# Shaping a nanobody against a DUF4286 family protein

The starting design is a nanobody that sits, mainly through CDR2, against a helix and the following loop of a DUF4286 family protein from Gammaproteobacteria. All structures and binding effects here are computed rather than measured, and may be mistaken.

Target sequence: MQTYTFIVLTNPSEGSEEEYNRWYEEQHIPDLLKVPGVIGAQRFRMAHDPMQANPLWRYLVIYELQTEDPKEVMDEVLRRVGGETMPMSEALDPHLFAVVYEPVSVGGGAP

Starting nanobody: QVQLVESGGGLVQPGRSLRLSCAASGYTKPFLVMAWYRQAPGKQRELVASILSFGAAYYADSVKGRFTISRDNGKNTVYLQMNSLKPEDTAVYYCNVKSGNYWGQGTQVTVSS

Here is the predicted structure of the unmutated complex.
């Protein structure tokens, strides 16, 4: 078993931020946590953009994955997306970023 | 109103290729998830492949390595490139947009000697 980080950057659709946040918290995060290999999730909102060059996404979710193969976890997520077990919302802007990262070094020597 | 128009089906011999297209109209933003399903006579409709707005794709085990899903967000169009076709791929293929549960009318693919 290996640990991976799944990063998702999103925006609410125009005029739908309240519905987007409700759907994300009450529906989407719980559904993602039911996928085998997804063991944690934390949502974030942009607090400050010092560059002010490309503020493309106002929200971030960091998922922790524990798996032998992150592609298998992502295949299962993709199989569920938009179906009965993982309904999607039109309050989510479809222009988003989603990538799985692996650790490259363990700084500080923490276990 | 969203309308889905499929094309590209036909009769082909085993081992040949077909390319399906599905153009969506009536919506100005890219759909988050576009998909191809198929239904053979007497069987339940099954998901063949799906693709998200940013390009991530899922494939059923029965088609992995032979089929490729792709999309053009500027045209709200999804494609299914079907290579190395087998008689078991014979079915009506349906285009689907998952949010809103929109379906095309289907296009027949027949793989026969």
């Amino acid at each position: 078993m290996q640990t991976y980080t799944f990063i998702v950057l999103t925006n609410p659709s125009e005029g739908s931020e309240e519905e987007y946040n409700r759907w994300y918290e009450e529906q989407h995060i719980p559904d993602l946590l039911k996928v085998p290999g997804v063991i944690g999730a934390q949502r974030f909102r942009m607090a400050h953009d010092p560059m002010q060059a490309n503020p493309l996404w106002r929200y971030l979710v960091i998922y922790e994955l524990q798996t032998e193969d992150p592609k298998e976890v992502m295949d299962e997520v993709l199989r569920r997306v938009g179906g009965e077990t993982m309904p999607m919302s039109e309050a989510l802007d479809p222009h988003l970023f989603a990538v799985v990262y692996e650790p490259v070094s363990v700084g500080g020597g923490a276990p | 109103q969203v309308q889905l128009v499929e094309s590209g089906g036909g009769l082909v011999q085993p081992g040949r290729s077909l390319r399906l297209s599905c153009a969506a109209s009536g919506y100005t933003k890219p759909f988050l998830v576009m998909a191809w399903y198929r239904q053979a006579p007497g069987k339940q409709r099954e998901l063949v492949a799906s693709i998200l707005s940013f390009g991530a794709a899922y494939y059923a085990d029965s088609v992995k390595g032979r089929f490729t899903i792709s999309r053009d967000n500027g045209k709200n169009t999804v494609y299914l490139q079907m290579n190395s076709l087998k008689p078991e791929d014979t079915a009506v293929y349906y285009c689907n947009v998952k949010s809103g549960n929109y379906w095309g009318q289907g296009t027949q693919v027949t793989v026969s000697s």

Numbering runs sequentially along each chain, not by an antibody scheme, and residues belong to the nanobody unless identified as the target's.

In CDR2, Leu52, Ala56 and Tyr58 gather around target Leu78, with Tyr58 also reaching target Asp75 and Arg79. Ser53 hydrogen-bonds to the backbone of target Pro94, and Phe54 lies against target Leu96 and Ala98. Leu32 in CDR1 meets target Met88 and Pro94, Lys98 in CDR3 touches target Gly82, and framework Lys64 pairs with target Asp75 near the like charge of target Lys71.

Each mutant is built on and compared with the template, the best design so far.

## CDR1, CDR2 and the surfaces beneath them

The mutant p.Leu32Ile/p.Ser53Arg is predicted to be harmless, but no improvement, so it is not kept. Ile32 stays on target Met88 while exchanging target Pro94 for Ser89 and Glu90. Arg53 trades the backbone hydrogen bond for a salt bridge to target Glu90. Gains and losses may cancel.

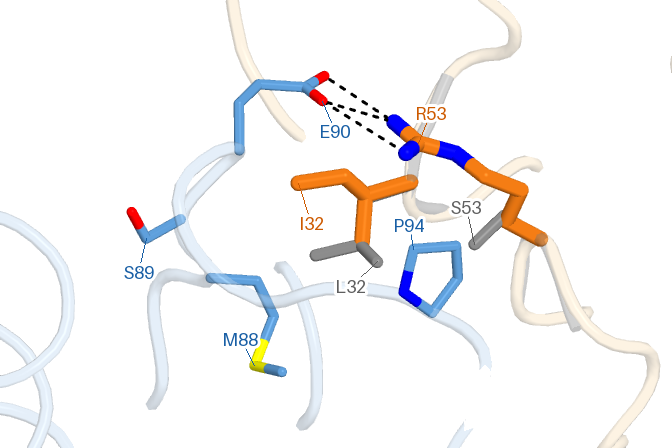
Close-up of p.Leu32Ile/p.Ser53Arg with the old binder overlaid on the new pose: old side chains gray, new ones orange, and target Met88, Ser89, Glu90 and Pro94 blue. In every panel, a dashed line is a polar contact in that particular model; some don't hold up in repeat predictions, and the text doesn't count them.

The prediction for p.Lys29Arg is also neutral, and the template stands. Lys29 has no steady partner, whereas arginine hydrogen-bonds to target Ser13 and pairs with target Glu90. Such polar contacts may barely repay the cost of displacing water.

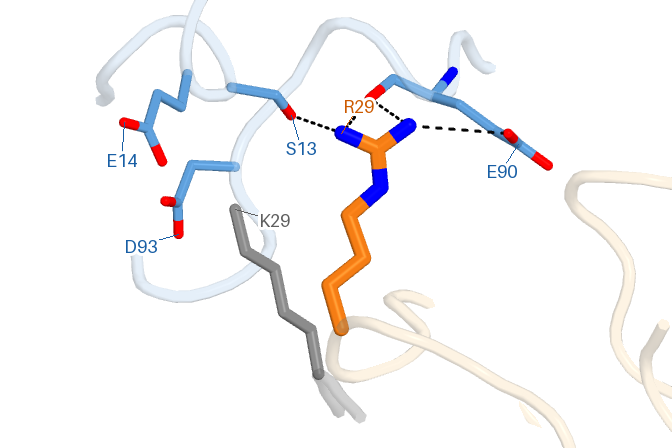
The p.Lys29Arg mutation beside target Ser13, Glu14, Glu90 and Asp93.

Together, p.Leu52His/p.Tyr58Gln are predicted to be harmful and are dropped. The mutant cannot be placed reliably on the target, so its contacts are unknown. Both original residues cover target Leu78, which more polar replacements plausibly suit less well.

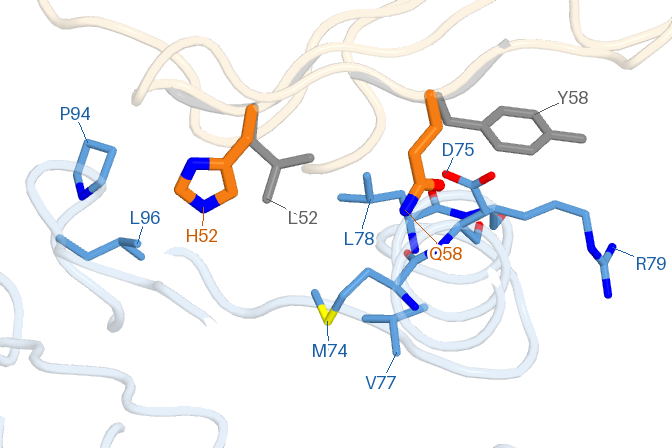
The p.Leu52His/p.Tyr58Gln mutant overlaid on the template's pose, near target Asp75, Leu78 and Arg79.

## Around the end of the target helix

In CDR3, p.Ser99Asn is predicted to be helpful and enters the template. Serine makes no lasting contact, but the longer asparagine rests on target Pro87 and Met88 and hydrogen-bonds to the latter's backbone. Its amide seems to supply the necessary reach. Val33 also settles against target Val81.

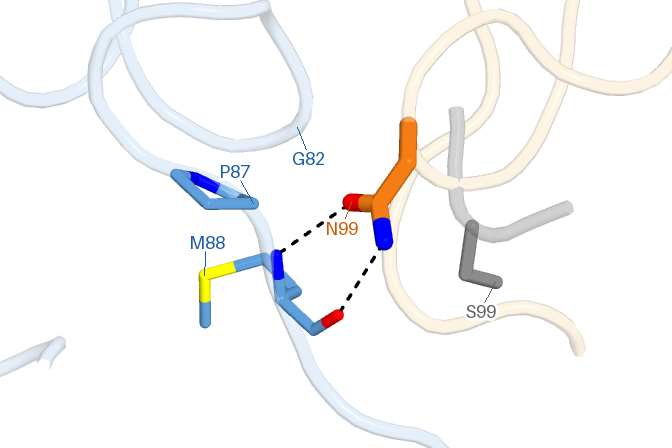
The p.Ser99Asn mutation with target Gly82, Pro87 and Met88, the old binder overlaid on the new pose.

The pair p.Val33Ile/p.Leu52Tyr is predicted to be very harmful and is discarded. In the template, both positions touch target Val81, and Leu52 also touches target Leu78. No dependable pose emerges for the mutant. Larger side chains may crowd this shared patch, though neither can be blamed individually.

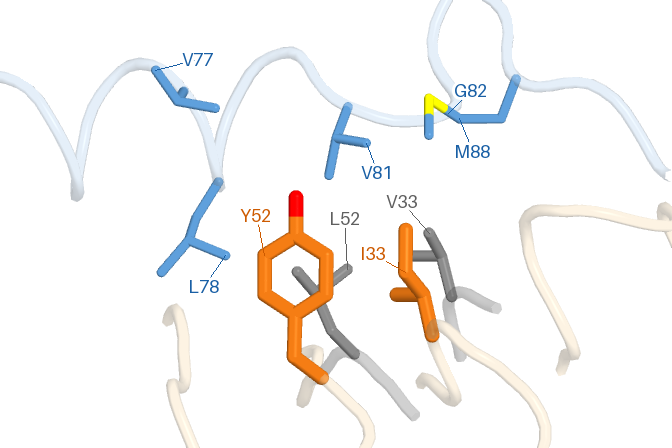
The p.Val33Ile/p.Leu52Tyr mutations near target Leu78, Val81 and Met88.

A helpful effect is predicted for p.Phe54Ile/p.Lys98Arg, and both mutations are carried forward. Isoleucine preserves the hydrophobic contact with target Leu96. Lys98, which in this template pairs with target Glu90, gives way to an arginine that hydrogen-bonds to the backbone of target Val81 and lies on target Gly82. Free carbonyls at a helix end generally suit a positive side chain, but either mutation could account for the gain.

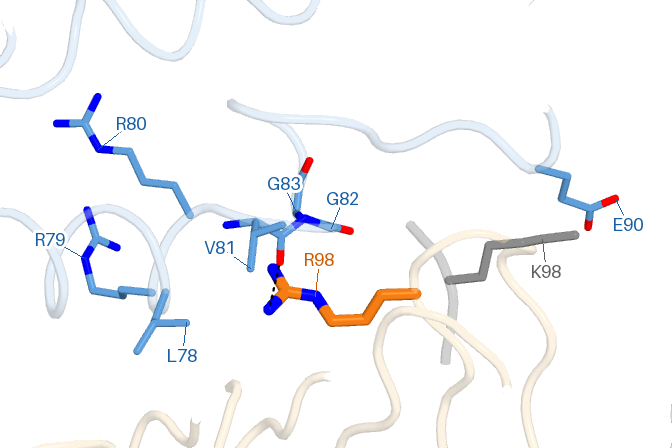
The p.Lys98Arg mutation with target Val81, Gly82 and Glu90.

The mutant p.Pro30Val/p.Val33Gln is predicted to be harmful and is set aside. Position 30 only grazes target Pro94 either way, while Gln33 keeps the contact with target Val81 and adds a hydrogen bond to its backbone. These contacts do not explain the loss, which might reflect a looser loop or a partly buried amide.

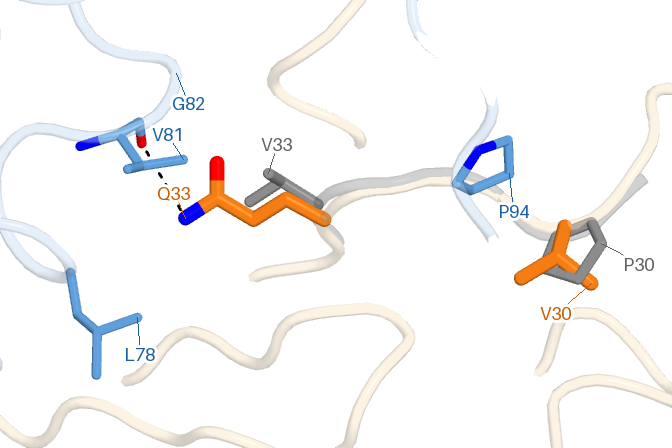
The p.Pro30Val/p.Val33Gln mutations near target Val81 and Pro94.

## The target loop from Met88 to Leu96

On its own, p.Leu32Met is predicted to be helpful, and the template adopts it. Methionine retains leucine's contacts with target Met88 and Pro94 and extends to target Leu92 and Leu96. Its flexible, unbranched chain probably fits this hydrophobic cluster more fully.

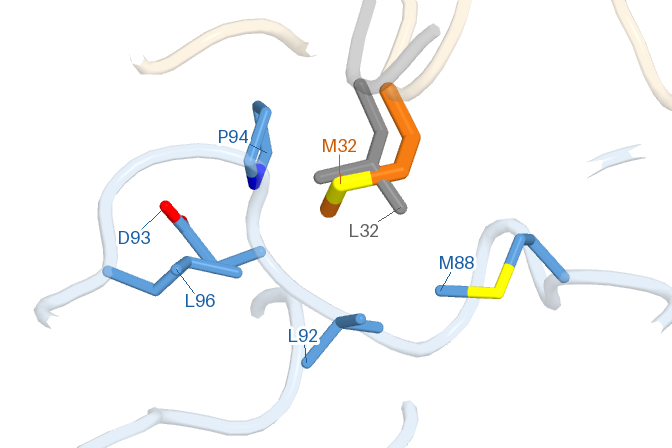
The p.Leu32Met mutation among target Met88, Leu92, Pro94 and Leu96.

The combination p.Tyr27Arg/p.Gly100Lys is also predicted to be helpful and becomes the template. Where tyrosine only brushes target Glu90, Arg27 forms a salt bridge. Lys100 lies against the same glutamate, replacing a glycine that skims target Gly82, and Arg98 gains a hydrogen bond to the backbone of target Arg79. Positive charge around the acidic residue is a likely reason for the gain.

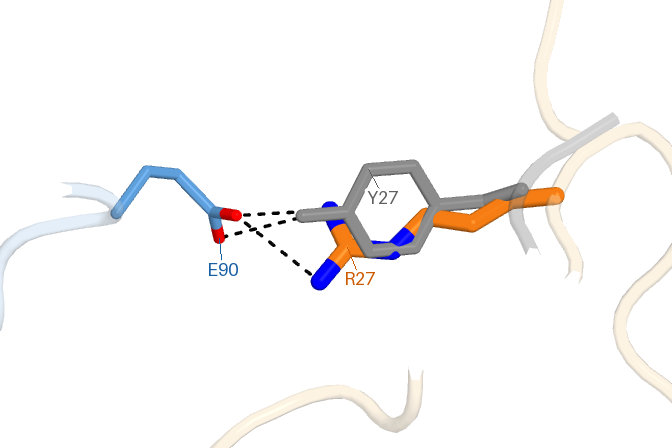
The p.Tyr27Arg mutation beside target Glu90.

At the same site, p.Arg27Ile is predicted to be harmful, so arginine stays. Isoleucine finds no steady partner, and Lys29 loses the contacts it has by now with target Ser13 and Pro94. Lys100 takes up a salt bridge to target Glu90, apparently without making up the difference. This single change supports a role for Arg27 itself.

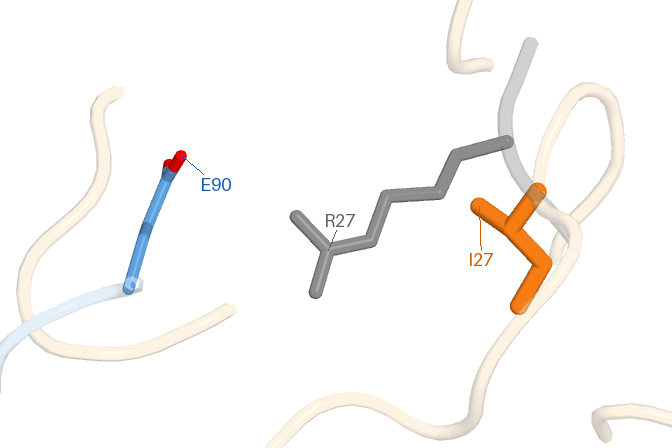
The p.Arg27Ile mutation beside target Glu90.

## Across the helix and loop

For p.Ser53Arg/p.Tyr58Ala the predicted effect is severely harmful, and the template is retained. The mutant has no trustworthy pose. Alanine removes the ring covering target Leu78 and Arg79, while arginine replaces the serine bonded to target Pro94. Since Arg53 is tolerated in the first mutant, suspicion falls on the missing ring, although the backgrounds differ.

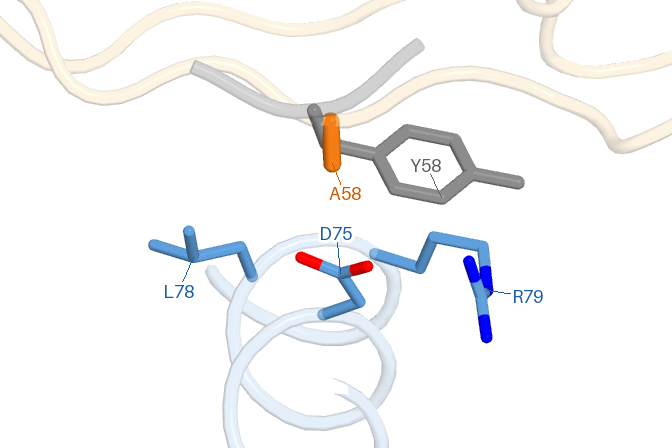
The p.Tyr58Ala mutation with target Asp75, Leu78 and Arg79.

The reversion p.Arg98Lys is predicted to be harmless; with nothing gained, Arg98 remains. Lysine now makes the same hydrogen bonds to the backbone of target Arg79 and Val81 and likewise rests on target Gly82. In this setting, either long, positive donor appears to serve.

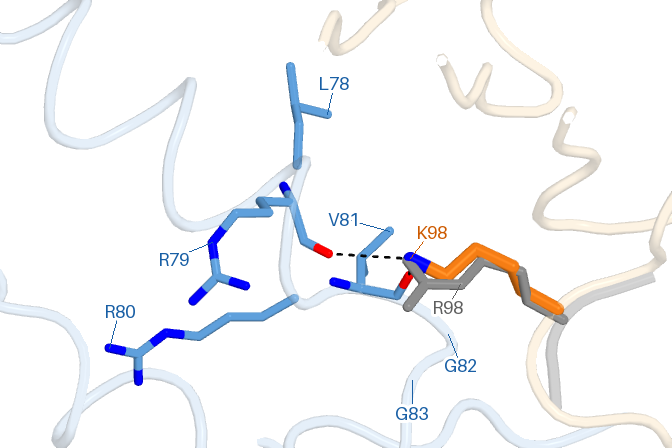
The p.Arg98Lys mutation near target Arg79, Val81 and Gly82.

The mutant p.Met32Ala/p.Ile54Leu is predicted to be very harmful and is rejected. Alanine loses methionine's hold on the hydrophobic cluster, and Leu54 shifts from target Leu96 to target His95. The hydrogen bonds from Lys29 and Ser53 also disappear, suggesting a general loosening along the loop.

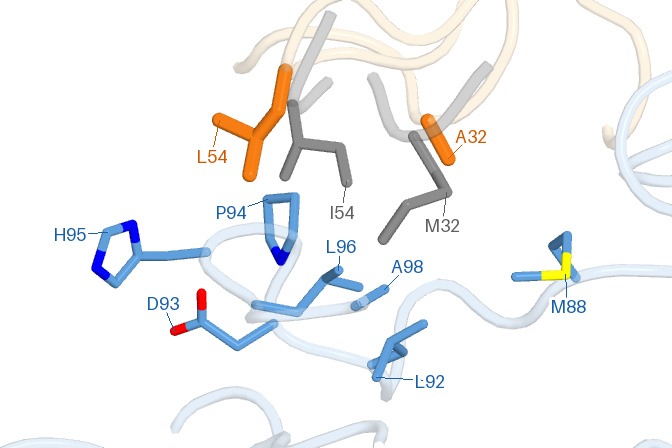
The p.Met32Ala/p.Ile54Leu mutations with target Met88, Leu92, Pro94, His95 and Leu96.

Little change is predicted for p.Tyr58Trp, and tyrosine is kept. Tryptophan covers target Leu78 and Arg79 just as tyrosine does, although Asn99 loses its hydrogen bond to target Met88. A broad aromatic face may matter more than which ring supplies it.

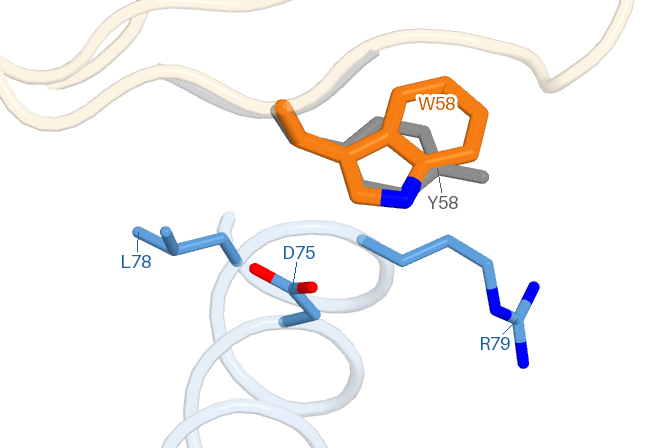
The p.Tyr58Trp mutation with target Asp75, Leu78 and Arg79.

A strongly harmful effect is predicted for p.Ile54Thr/p.Arg98Tyr, which goes no further. Threonine still touches target Leu96, but offers less nonpolar surface. Tyrosine gives up arginine's hydrogen bonds at the helix end and lies on target Met88 and Glu90, while Met32 loses its contact with that methionine. Both mutations may contribute.

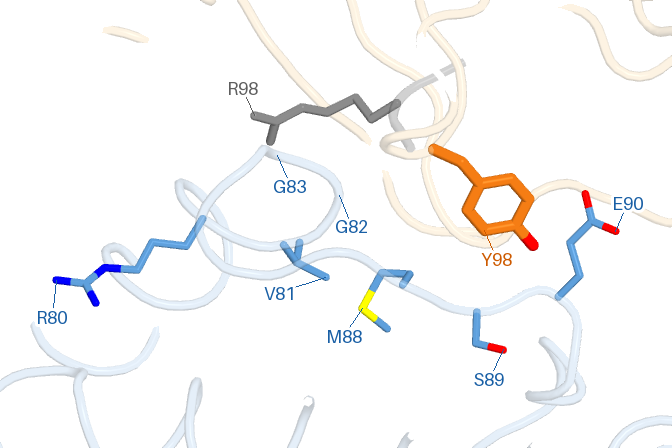
The p.Arg98Tyr mutation near target Val81, Gly82, Met88 and Glu90.

## The rim at target Glu90 and Pro94

Repeated on the current template, p.Lys29Arg is again predicted to be neutral and is not adopted. Arginine keeps lysine's contacts with target Ser13 and Pro94, adding a salt bridge to target Glu90 and hydrogen bonds to the backbone of target Glu90 and Leu92. Extra contacts need not make a better design.

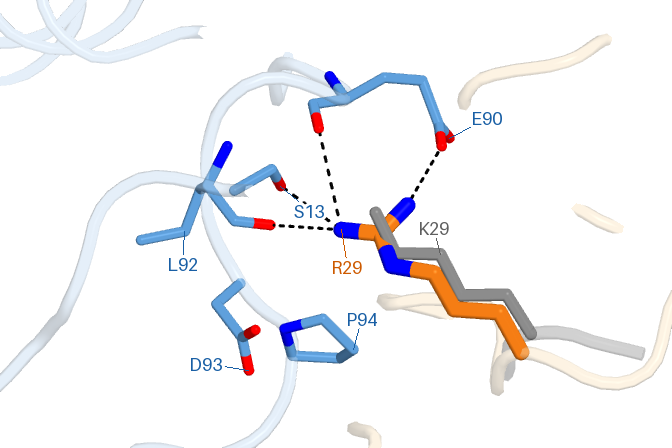
The p.Lys29Arg mutation with target Ser13, Glu90, Leu92 and Pro94.

The pair p.Ser53Ile/p.Lys100Tyr is predicted to be harmful, leaving the template unchanged. Ile53 touches target Pro94 but lacks serine's hydrogen bond, and Tyr100 hydrogen-bonds to target Glu90 but carries no positive charge. Lys29 turns from its former partners to that glutamate, and Met32 loses target Leu96. The lost hydroxyl, the lost charge or both could be responsible.

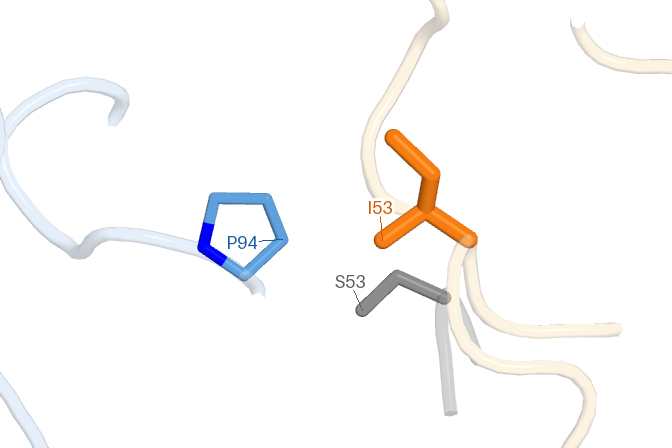
The p.Ser53Ile mutation beside target Pro94.

## The whole interface

The best design overall carries p.Tyr27Arg/p.Leu32Met/p.Phe54Ile/p.Lys98Arg/p.Ser99Asn/p.Gly100Lys. It is predicted to be far better than the start, with a confidently modelled interface.

Final nanobody: QVQLVESGGGLVQPGRSLRLSCAASGRTKPFMVMAWYRQAPGKQRELVASILSIGAAYYADSVKGRFTISRDNGKNTVYLQMNSLKPEDTAVYYCNVRNKNYWGQGTQVTVSS

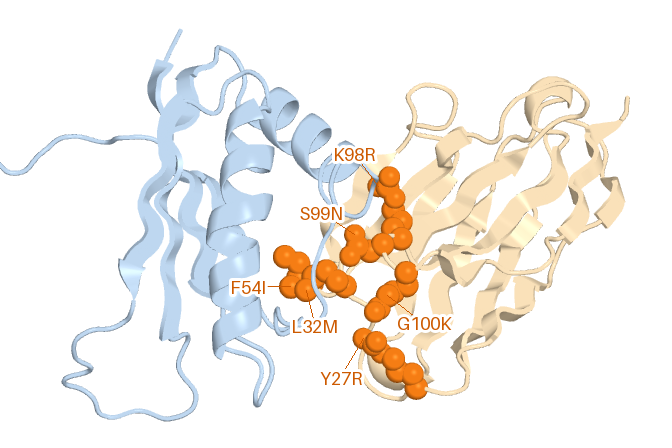
The final complex, with the target pale blue, the nanobody pale orange and side chains that differ from the start as orange spheres.

The predictions favor a binder that covers the hydrophobic faces of both helix and loop. On the helix, target Leu78 and Val81 suit modest aliphatic residues at binder positions 33 and 52, flanked by tyrosine or tryptophan at 58. On the loop, target Met88, Leu92, Pro94 and Leu96 suit a flexible methionine at binder position 32, with a hydrophobic neighbor at 54.

Around these patches, they favor hydrogen bonds to the target backbone from Ser53, Asn99 and arginine or lysine at 98. They also favor positive charge near target Glu90, supplied by the binder's Arg27 and perhaps Lys100, whereas arginine at 29 offers no predicted advantage.

The changes to avoid, mostly inferred from paired mutations, are shrinking positions 32 or 58 to alanine, placing bulkier or more polar residues at 33 and 52, and removing the positive charge at 27 or 98.